# A minibinder against an Alteromonadales SprT-like domain

The binder covers a broad surface of an SprT-like domain-containing protein from Alteromonadales: the exposed edge of a strand, the neighboring helical face and a stretch near the C-terminus. The structures and binding effects described here all come from computation, and none has been measured in a laboratory.

Target sequence: MWGTLLTAGEWFGKNSTIYFDPTHVSKIVTSGNLFRTASPDMILAHELYHAWNYAASSWFSDGGARRIGGGVYGLPSQEAYAVRHTNLIRRQLGYGYIRTHYNHKGHHYCVEGC

Starting binder, 82 residues: KKLSVSDSRLDPIFDDKPLSTGNPSLKISKKVVKFLKKEFKKSKGNPESINKTIESLKKLLKENGIDLKYDPKTKRIKIRIK

Co-folded model of the target and the binder:
């Protein structure tokens, strides 16, 4: 429930609020459509991308209003960017898989390596 | 509990994002992941150990220009990036 529990004190600028429960894990879809768990370290890295993006004012330059699939109901592009951020870490740390999908409103959207 | 896989390919802009090299967010996030992975193995998720781990994380992040405050009652982290 980590990514969906981000309580966005979405201030423009340098402050963000992240809901972080280090005893909880998320189910994710990975390479080969295999379900795995994301541990708290990767969940926090995902949320740190959002916090960094807001603080650095990169949100707008990264197409923050864009959606992937589904028109206005599609996946916010910033979630795909956050997944790719954690996949760079997964690759660098030798995980042997990446997170390939993001679950948004009951649908698994392909974000990388499908 | 419907499972669906959309055919929405990622936009090519993901290949050109300036986050790839020298990006402080990636370097910092990688340090955080390495640190937490080691600490959570040691602590086995014990609440007292988790609070100590967060305090050490706070110190690590402060050295990298990020102020972190954690409230264990609400499970909220407030972050300020300088």

The binder lays its second helix across the target's helices and pairs its last strand with the target's edge strand. Each design mutates the incumbent, meaning the best binder so far, and is compared with it. Mutations always refer to binder positions.

## K37→R

Binder K37, in the second helix, forms a salt bridge with target D41 and both hydrogen-bonds to and rests against target Y95. Arginine here brings a predicted loss. It still touches both residues but makes neither polar interaction, and the binder shifts. The charge is unchanged, so the broader guanidinium group probably fits this site less well.

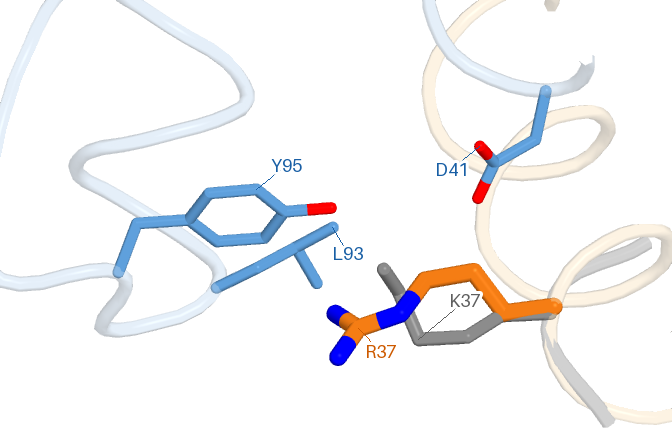
K37→R beside target D41, L93 and Y95, with the old side chain gray, the new one orange and target residues blue, as in all close-ups. Each close-up shows one of several predicted models, with close polar atoms joined by dashes; only those that persist from model to model count as bonds in the text.

## K17→D + K37→Q + I81→L

Binder loop residue K17 pairs with target D62 and touches Y81, while K37 bridges target D41 and Y95. Binder I81, in the last strand, lies against target A51, W52 and A55. Predicted binding is essentially unchanged, and the starting design stays. D17 hydrogen-bonds to target Y49, Q37 does so to D41 and Y95, and L81 gives up A51. The new hydrogen bonds may offset the missing salt bridges.

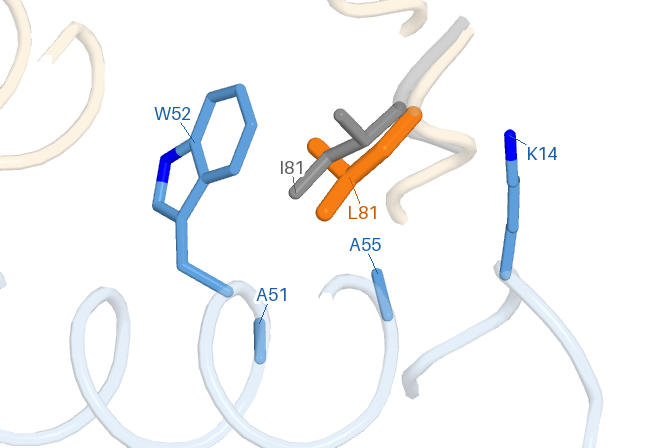
I81→L beside target K14, A51, W52 and A55.

## S6→F + S25→F + K82→N

Binder loop residue S6 grazes target C110, S25 in the second helix touches target W52, and terminal K82 has no lasting contact. The result is a predicted gain, and this design becomes the incumbent. The binder shifts, with F25 settling among target L48, Y49, W52 and H85, while F6 and N82 hold no steady contact. A ring filling this largely aromatic site is the likeliest explanation, though the mutations are not tested separately.

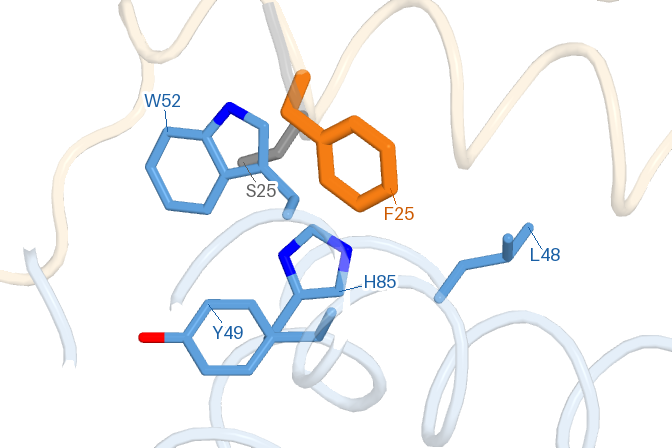
S25→F among target L48, Y49, W52 and H85.

## L36→N

Binder L36, in the second helix, rests against target D41. This single mutation causes a large predicted loss. Asparagine still touches D41, but binder K37 loses its polar links to target D41 and Y95, and binder F25 leaves target H85. Leucine probably supplies nonpolar packing that seats the helix, even though its neighbor on the target is charged.

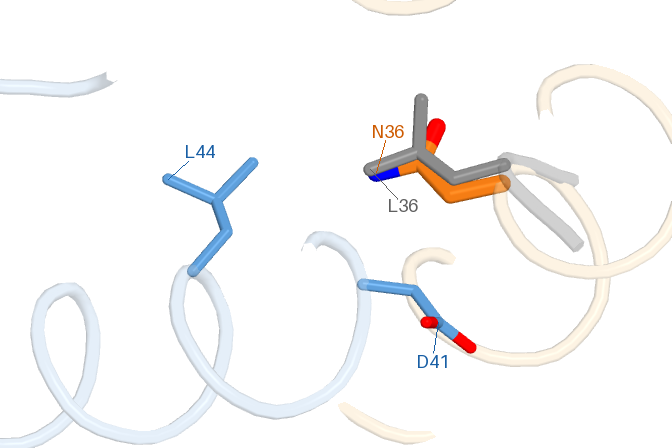
L36→N near target D41 and L44.

## L26→T + L36→I + I77→V

Binder L26, in the second helix, contacts target H85, L88 and I89, and L36 meets target D41. Binder strand residue I77 bonds to the backbone of target I18 and leans on F20. A large predicted loss follows. T26 no longer reaches I89, while I36 and V77 keep their predecessors' partners. Smaller side chains at 26 and 77 may loosen the packing, and the β-branched threonine and isoleucine may suit the helix less well than leucine.

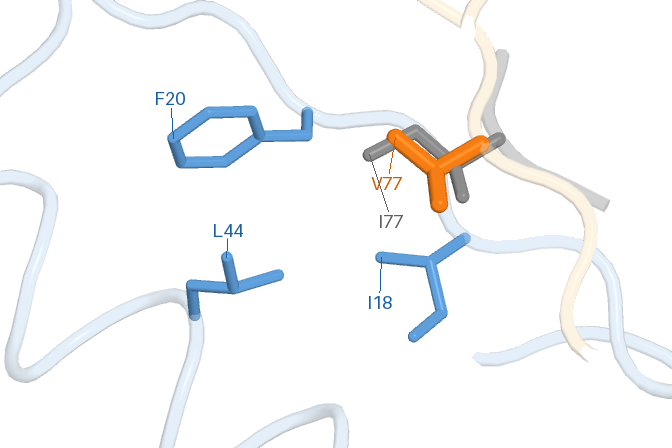
I77→V near target I18, F20 and L44.

## V5→F + L36→F + I50→E

Binder V5, in the N-terminal loop, skims target H101. Binder L36 touches target D41, and I50, in the third helix, covers target P22. Together the mutations give a large predicted loss. F5 engages target H101 and H108, and F36 reaches F20, P40 and D41, but E50 only brushes P22. Crowding at 36 or a charge at the formerly nonpolar 50 could outweigh the added contacts.

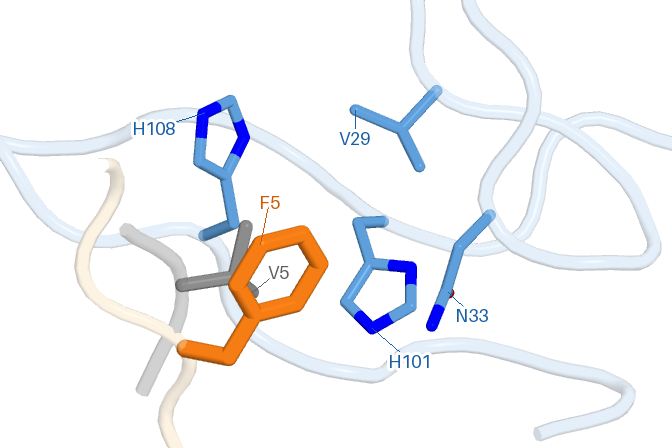
V5→F near target V29, N33, H101 and H108, with the old binder overlaid on the new pose.

## S29→P

Binder S29, within the second helix, hydrogen-bonds to target H85. With proline there is a large predicted loss, and the binder cannot be placed reliably. Proline lacks both the hydroxyl and the backbone NH that a helix relies on, so it probably distorts this central element as well as removing the bond. The incumbent stands.

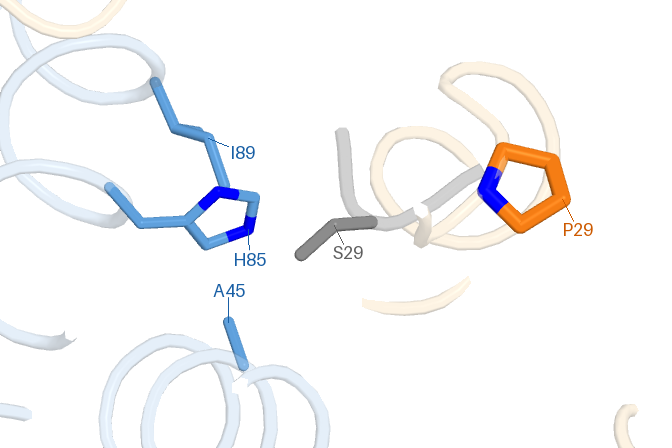
S29→P near target A45, H85 and I89, with the variant overlaid on the earlier design's pose.

## K30→W

Binder K30, in the same helix, hydrogen-bonds to target Q92 and lies along Q92 and L93. Tryptophan produces a predicted loss. It keeps the packing but not the hydrogen bond, and binder F25 loses target Y49 and H85. Lysine's flexible stem and polar tip seem a better match here than a rigid ring.

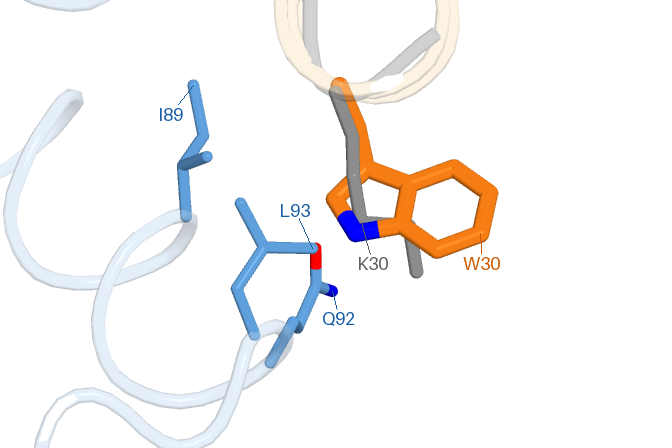
K30→W beside target I89, Q92 and L93.

## I81→F

Binder I81 makes a backbone hydrogen bond with target K14 and sits against target A51, W52 and A55. Phenylalanine yields a predicted gain and is carried forward in the new incumbent. Its partners are the same, while binder K17 gains a salt bridge to target D62 and binder R76 meets target Y19. The larger ring probably covers the tryptophan and the small alanines more fully.

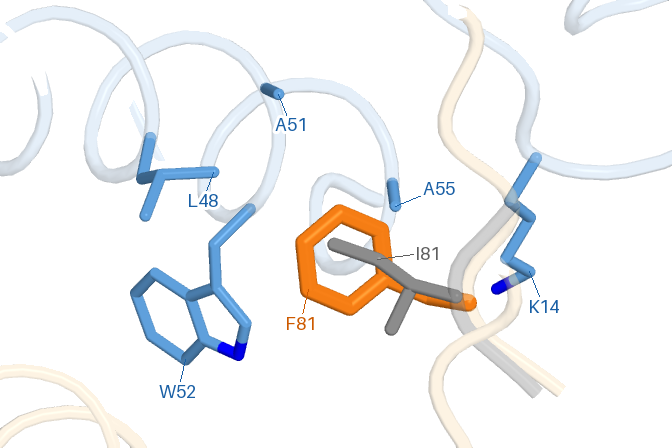
I81→F among target K14, L48, A51, W52 and A55.

## F14→N + L36→Y + R80→Y

Binder F14, in the first helix, nestles among target I68, A80, Y81 and R84. Binder L36 now touches target D41 and L44, and strand residue R80 touches target N15. The combination suffers a large predicted loss. N14 has no stable contact, Y36 leaves L44 but reaches P40 and hydrogen-bonds to the backbone of P22, and Y80 stays on N15. Vacating the F14 site is a plausible cause, as is extra bulk at 36.

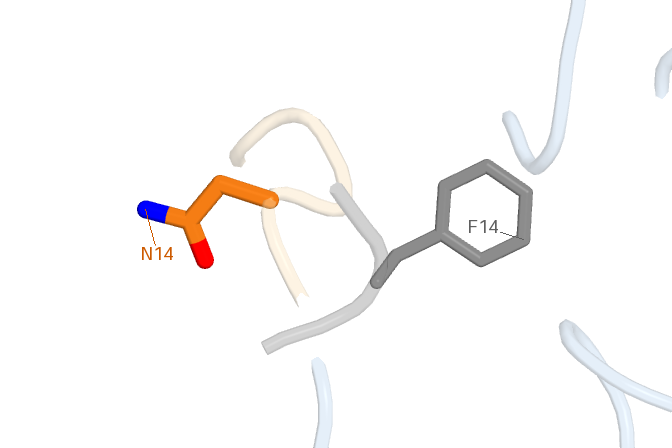
F14→N, with the old binder overlaid on the new pose and no target residue near enough to draw.

## S29→R + V32→D + R80→D

Binder S29 bonds to target H85, V32 in the same helix lightly touches target L48, and R80 lies on target N15. Here the predicted loss is large, and no dependable pose emerges. Without contacts to inspect the cause is uncertain, but a bulky arginine and an aspartate may fit badly on a helix face that meets largely nonpolar target residues.

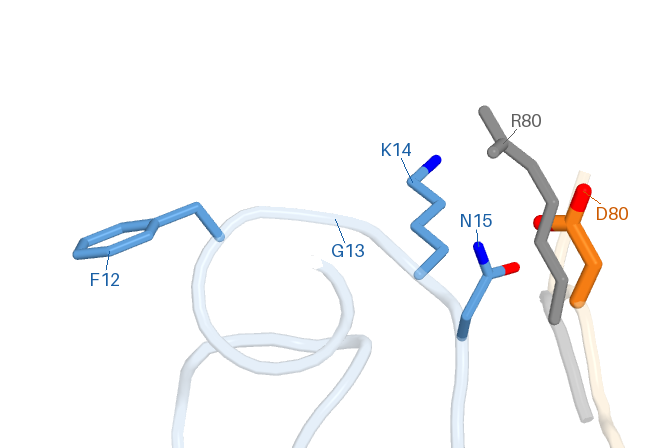
R80→D near target F12, G13, K14 and N15.

## K17→L + L26→K + F81→I

Binder K17 pairs with target D62 and touches Y81, L26 contacts target H85, L88 and I89, and F81 covers target A51, W52 and A55. The outcome is a large predicted loss. The binder moves, leaving L17 only just in reach of Y81, K26 only just in reach of H85, and I81 on A55 alone. Reversing the favorable mutation at 81 likely contributes, along with putting a charge into the nonpolar patch at 26.

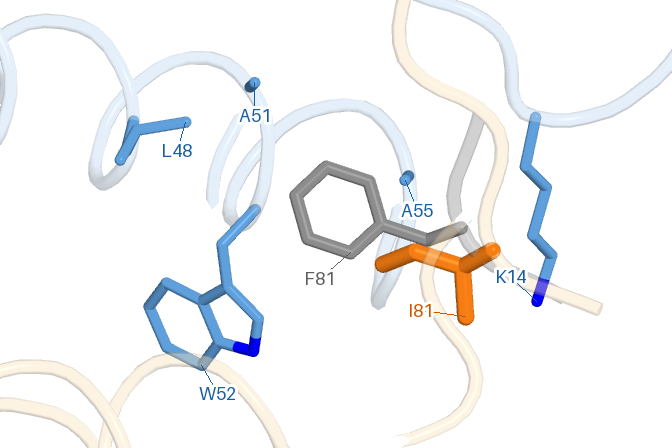
F81→I among target K14, L48, A51, W52 and A55.

## D15→G

Binder D15, in the first helix, makes only a glancing contact with target R84. Glycine leaves predicted binding about level, so the incumbent is retained. G15 has no consistent target contact, which suggests that the aspartate contributes little despite the nearby positive charge.

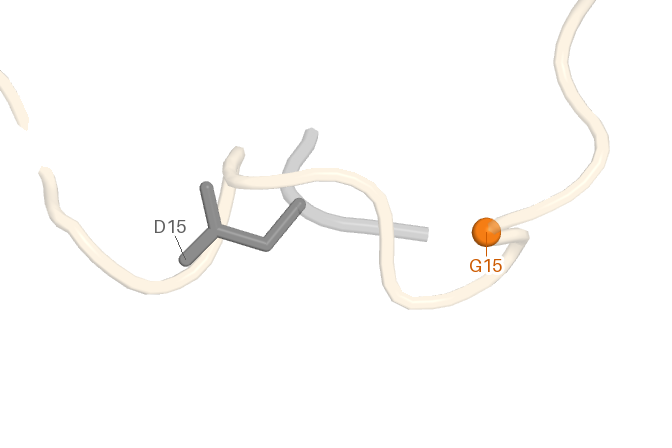
D15→G, with the old binder overlaid on the new pose and no target residue within drawing range.

## D7→R + F25→S + R80→L

Binder loop residue D7 brushes target C110, F25 sits among target L48, Y49, W52 and H85, and R80 touches target N15. These mutations incur a large predicted loss. The pose changes, S25 retains only W52, R7 finds no steady partner, and L80 remains on N15. This supports the inference that F25 drives the earlier gain, although again it does not change alone.

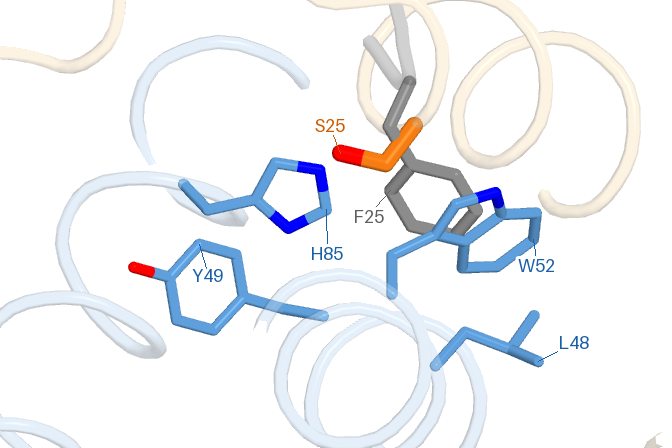
F25→S among target L48, Y49, W52 and H85.

## K75→L

Binder K75, in the last strand, bonds to the backbone of target F20, lies against Y19 and D21, and forms a salt bridge with D21. Leucine makes no appreciable predicted difference and is not adopted. It preserves the backbone bond and the packing, so the salt bridge appears dispensable.

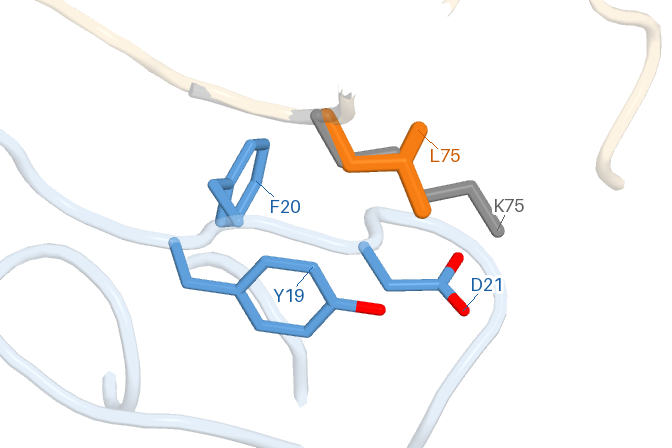
K75→L beside target Y19, F20 and D21.

## F81→D

Binder F81 covers target A51, W52 and A55, with its backbone bonded to target K14. Aspartate leads to a large predicted loss. It abandons the helical patch and the backbone bond, merely skimming target K14 and N15, and binder I79 loses its packing against target S16. A short, charged side chain probably cannot anchor the strand's end on this nonpolar surface.

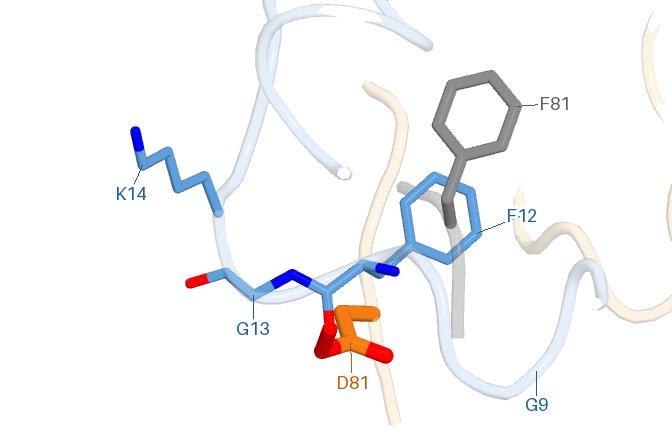
F81→D near target G9, F12, G13 and K14, with the old binder overlaid on the new pose.

## F14→L + D15→Y + K75→P

Binder F14 contacts target I68, A80, Y81 and R84, D15 grazes target R84, and K75 pairs with the backbone of target F20 between Y19 and D21. The design shows a predicted loss. In a shifted pose, L14 keeps the same partners, Y15 has no firm contact, and P75 only brushes target D21 and H24. Proline has no backbone NH to offer, so the missing strand bond is a likely contributor.

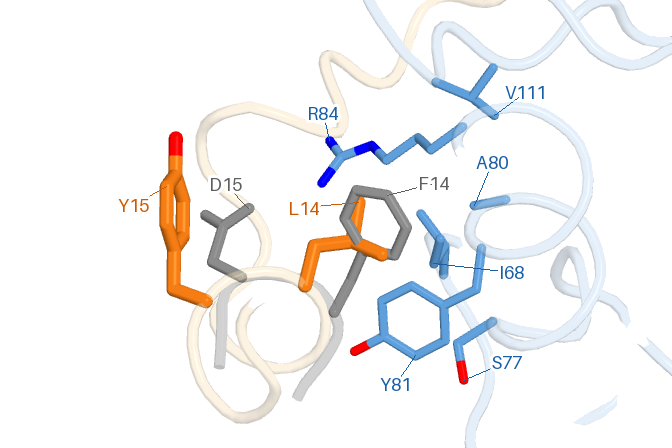
F14→L + D15→Y near target I68, S77, A80, Y81, R84 and V111.

## K37→N + K75→Y + R80→D

In the incumbent, binder K37 hydrogen-bonds to target Y95, K75 engages target Y19, F20 and D21, and R80 touches target N15. Changing all three means a large predicted loss. N37 bonds to target D41 instead of Y95. Y75 keeps the backbone bond but lies on F20, D21 and P22, and D80 stays on N15. Binder Y70 also loses its hydrogen bond to the backbone of target F20. The contacts do not single out a cause.

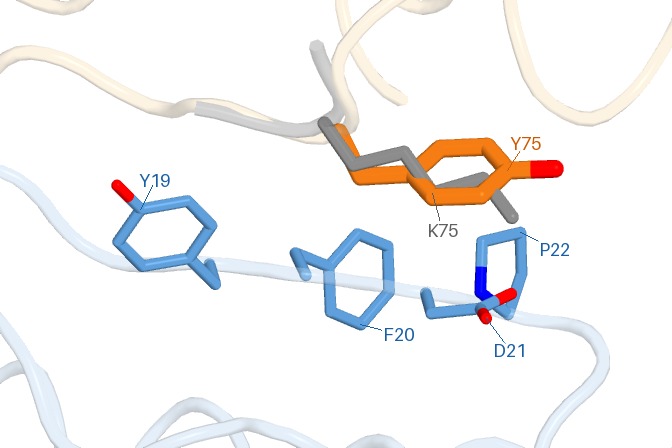
K75→Y beside target Y19, F20, D21 and P22.

## L19→I + F25→Y + V33→I

Binder loop residue L19 touches target R84, F25 occupies the site at target L48, Y49, W52 and H85, and V33 in the second helix meets target D41, M42 and I89. Although the mutations are chemically conservative, they bring a large predicted loss. I19 moves to target Y81, Y25 keeps only W52, and I33 trades D41 for A45. Binder L26 also loses target I89, and K30 its hydrogen bond to Q92. The added hydroxyl at 25 or methyl at 33 may keep the helix from seating closely.

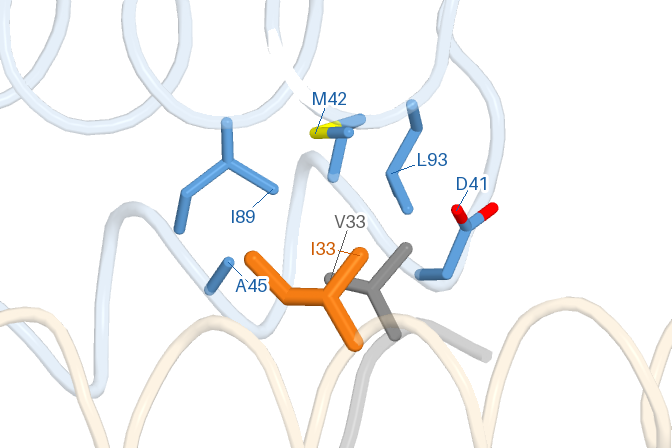
V33→I among target D41, M42, A45, I89 and L93.

## The resulting binder

The best design carries S6→F + S25→F + I81→F + K82→N. It is predicted to bind better than the starting design, and its interface is modelled with confidence.

Its sequence: KKLSVFDSRLDPIFDDKPLSTGNPFLKISKKVVKFLKKEFKKSKGNPESINKTIESLKKLLKENGIDLKYDPKTKRIKIRFN

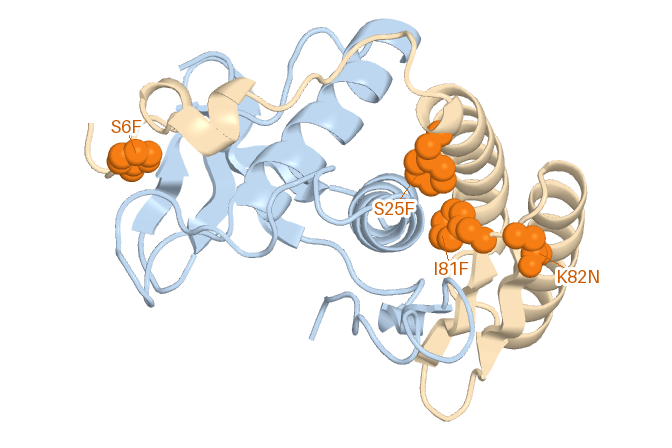
The final complex, with the target pale blue, the binder pale orange and side chains that differ from the start shown as orange spheres.

## What this target wants

The predictions favor phenylalanine on the patches flanking target W52. Binder F81 covers A51, W52 and A55, where it outperforms isoleucine and aspartate does badly. Binder F25 fills the site at L48, Y49, W52 and H85, though its evidence comes from combined mutations. With similar caution, they favor a large nonpolar residue at binder 14, facing target I68, A80, Y81 and R84.

Along the second helix, the predictions favor a close fit: leucine at 26 and 36, serine at 29 bonded to target H85, and valine at 33. Every design replacing L36 fares much worse, although only asparagine is tested alone. Binder 30 and 37 appear to need side chains that hydrogen-bond to target Q92 and Y95, respectively. Lysine serves at both, and glutamine may serve at 37.

The binder's last strand should keep its backbone pairing, through 75, 77, 79 and 81, with target F20, I18, S16 and K14. The side chain at binder 15 and the charge at 75 seem to matter little. The predictions argue against proline in the central helix or paired strand, charges on the nonpolar patches, and added bulk where the helix already fits.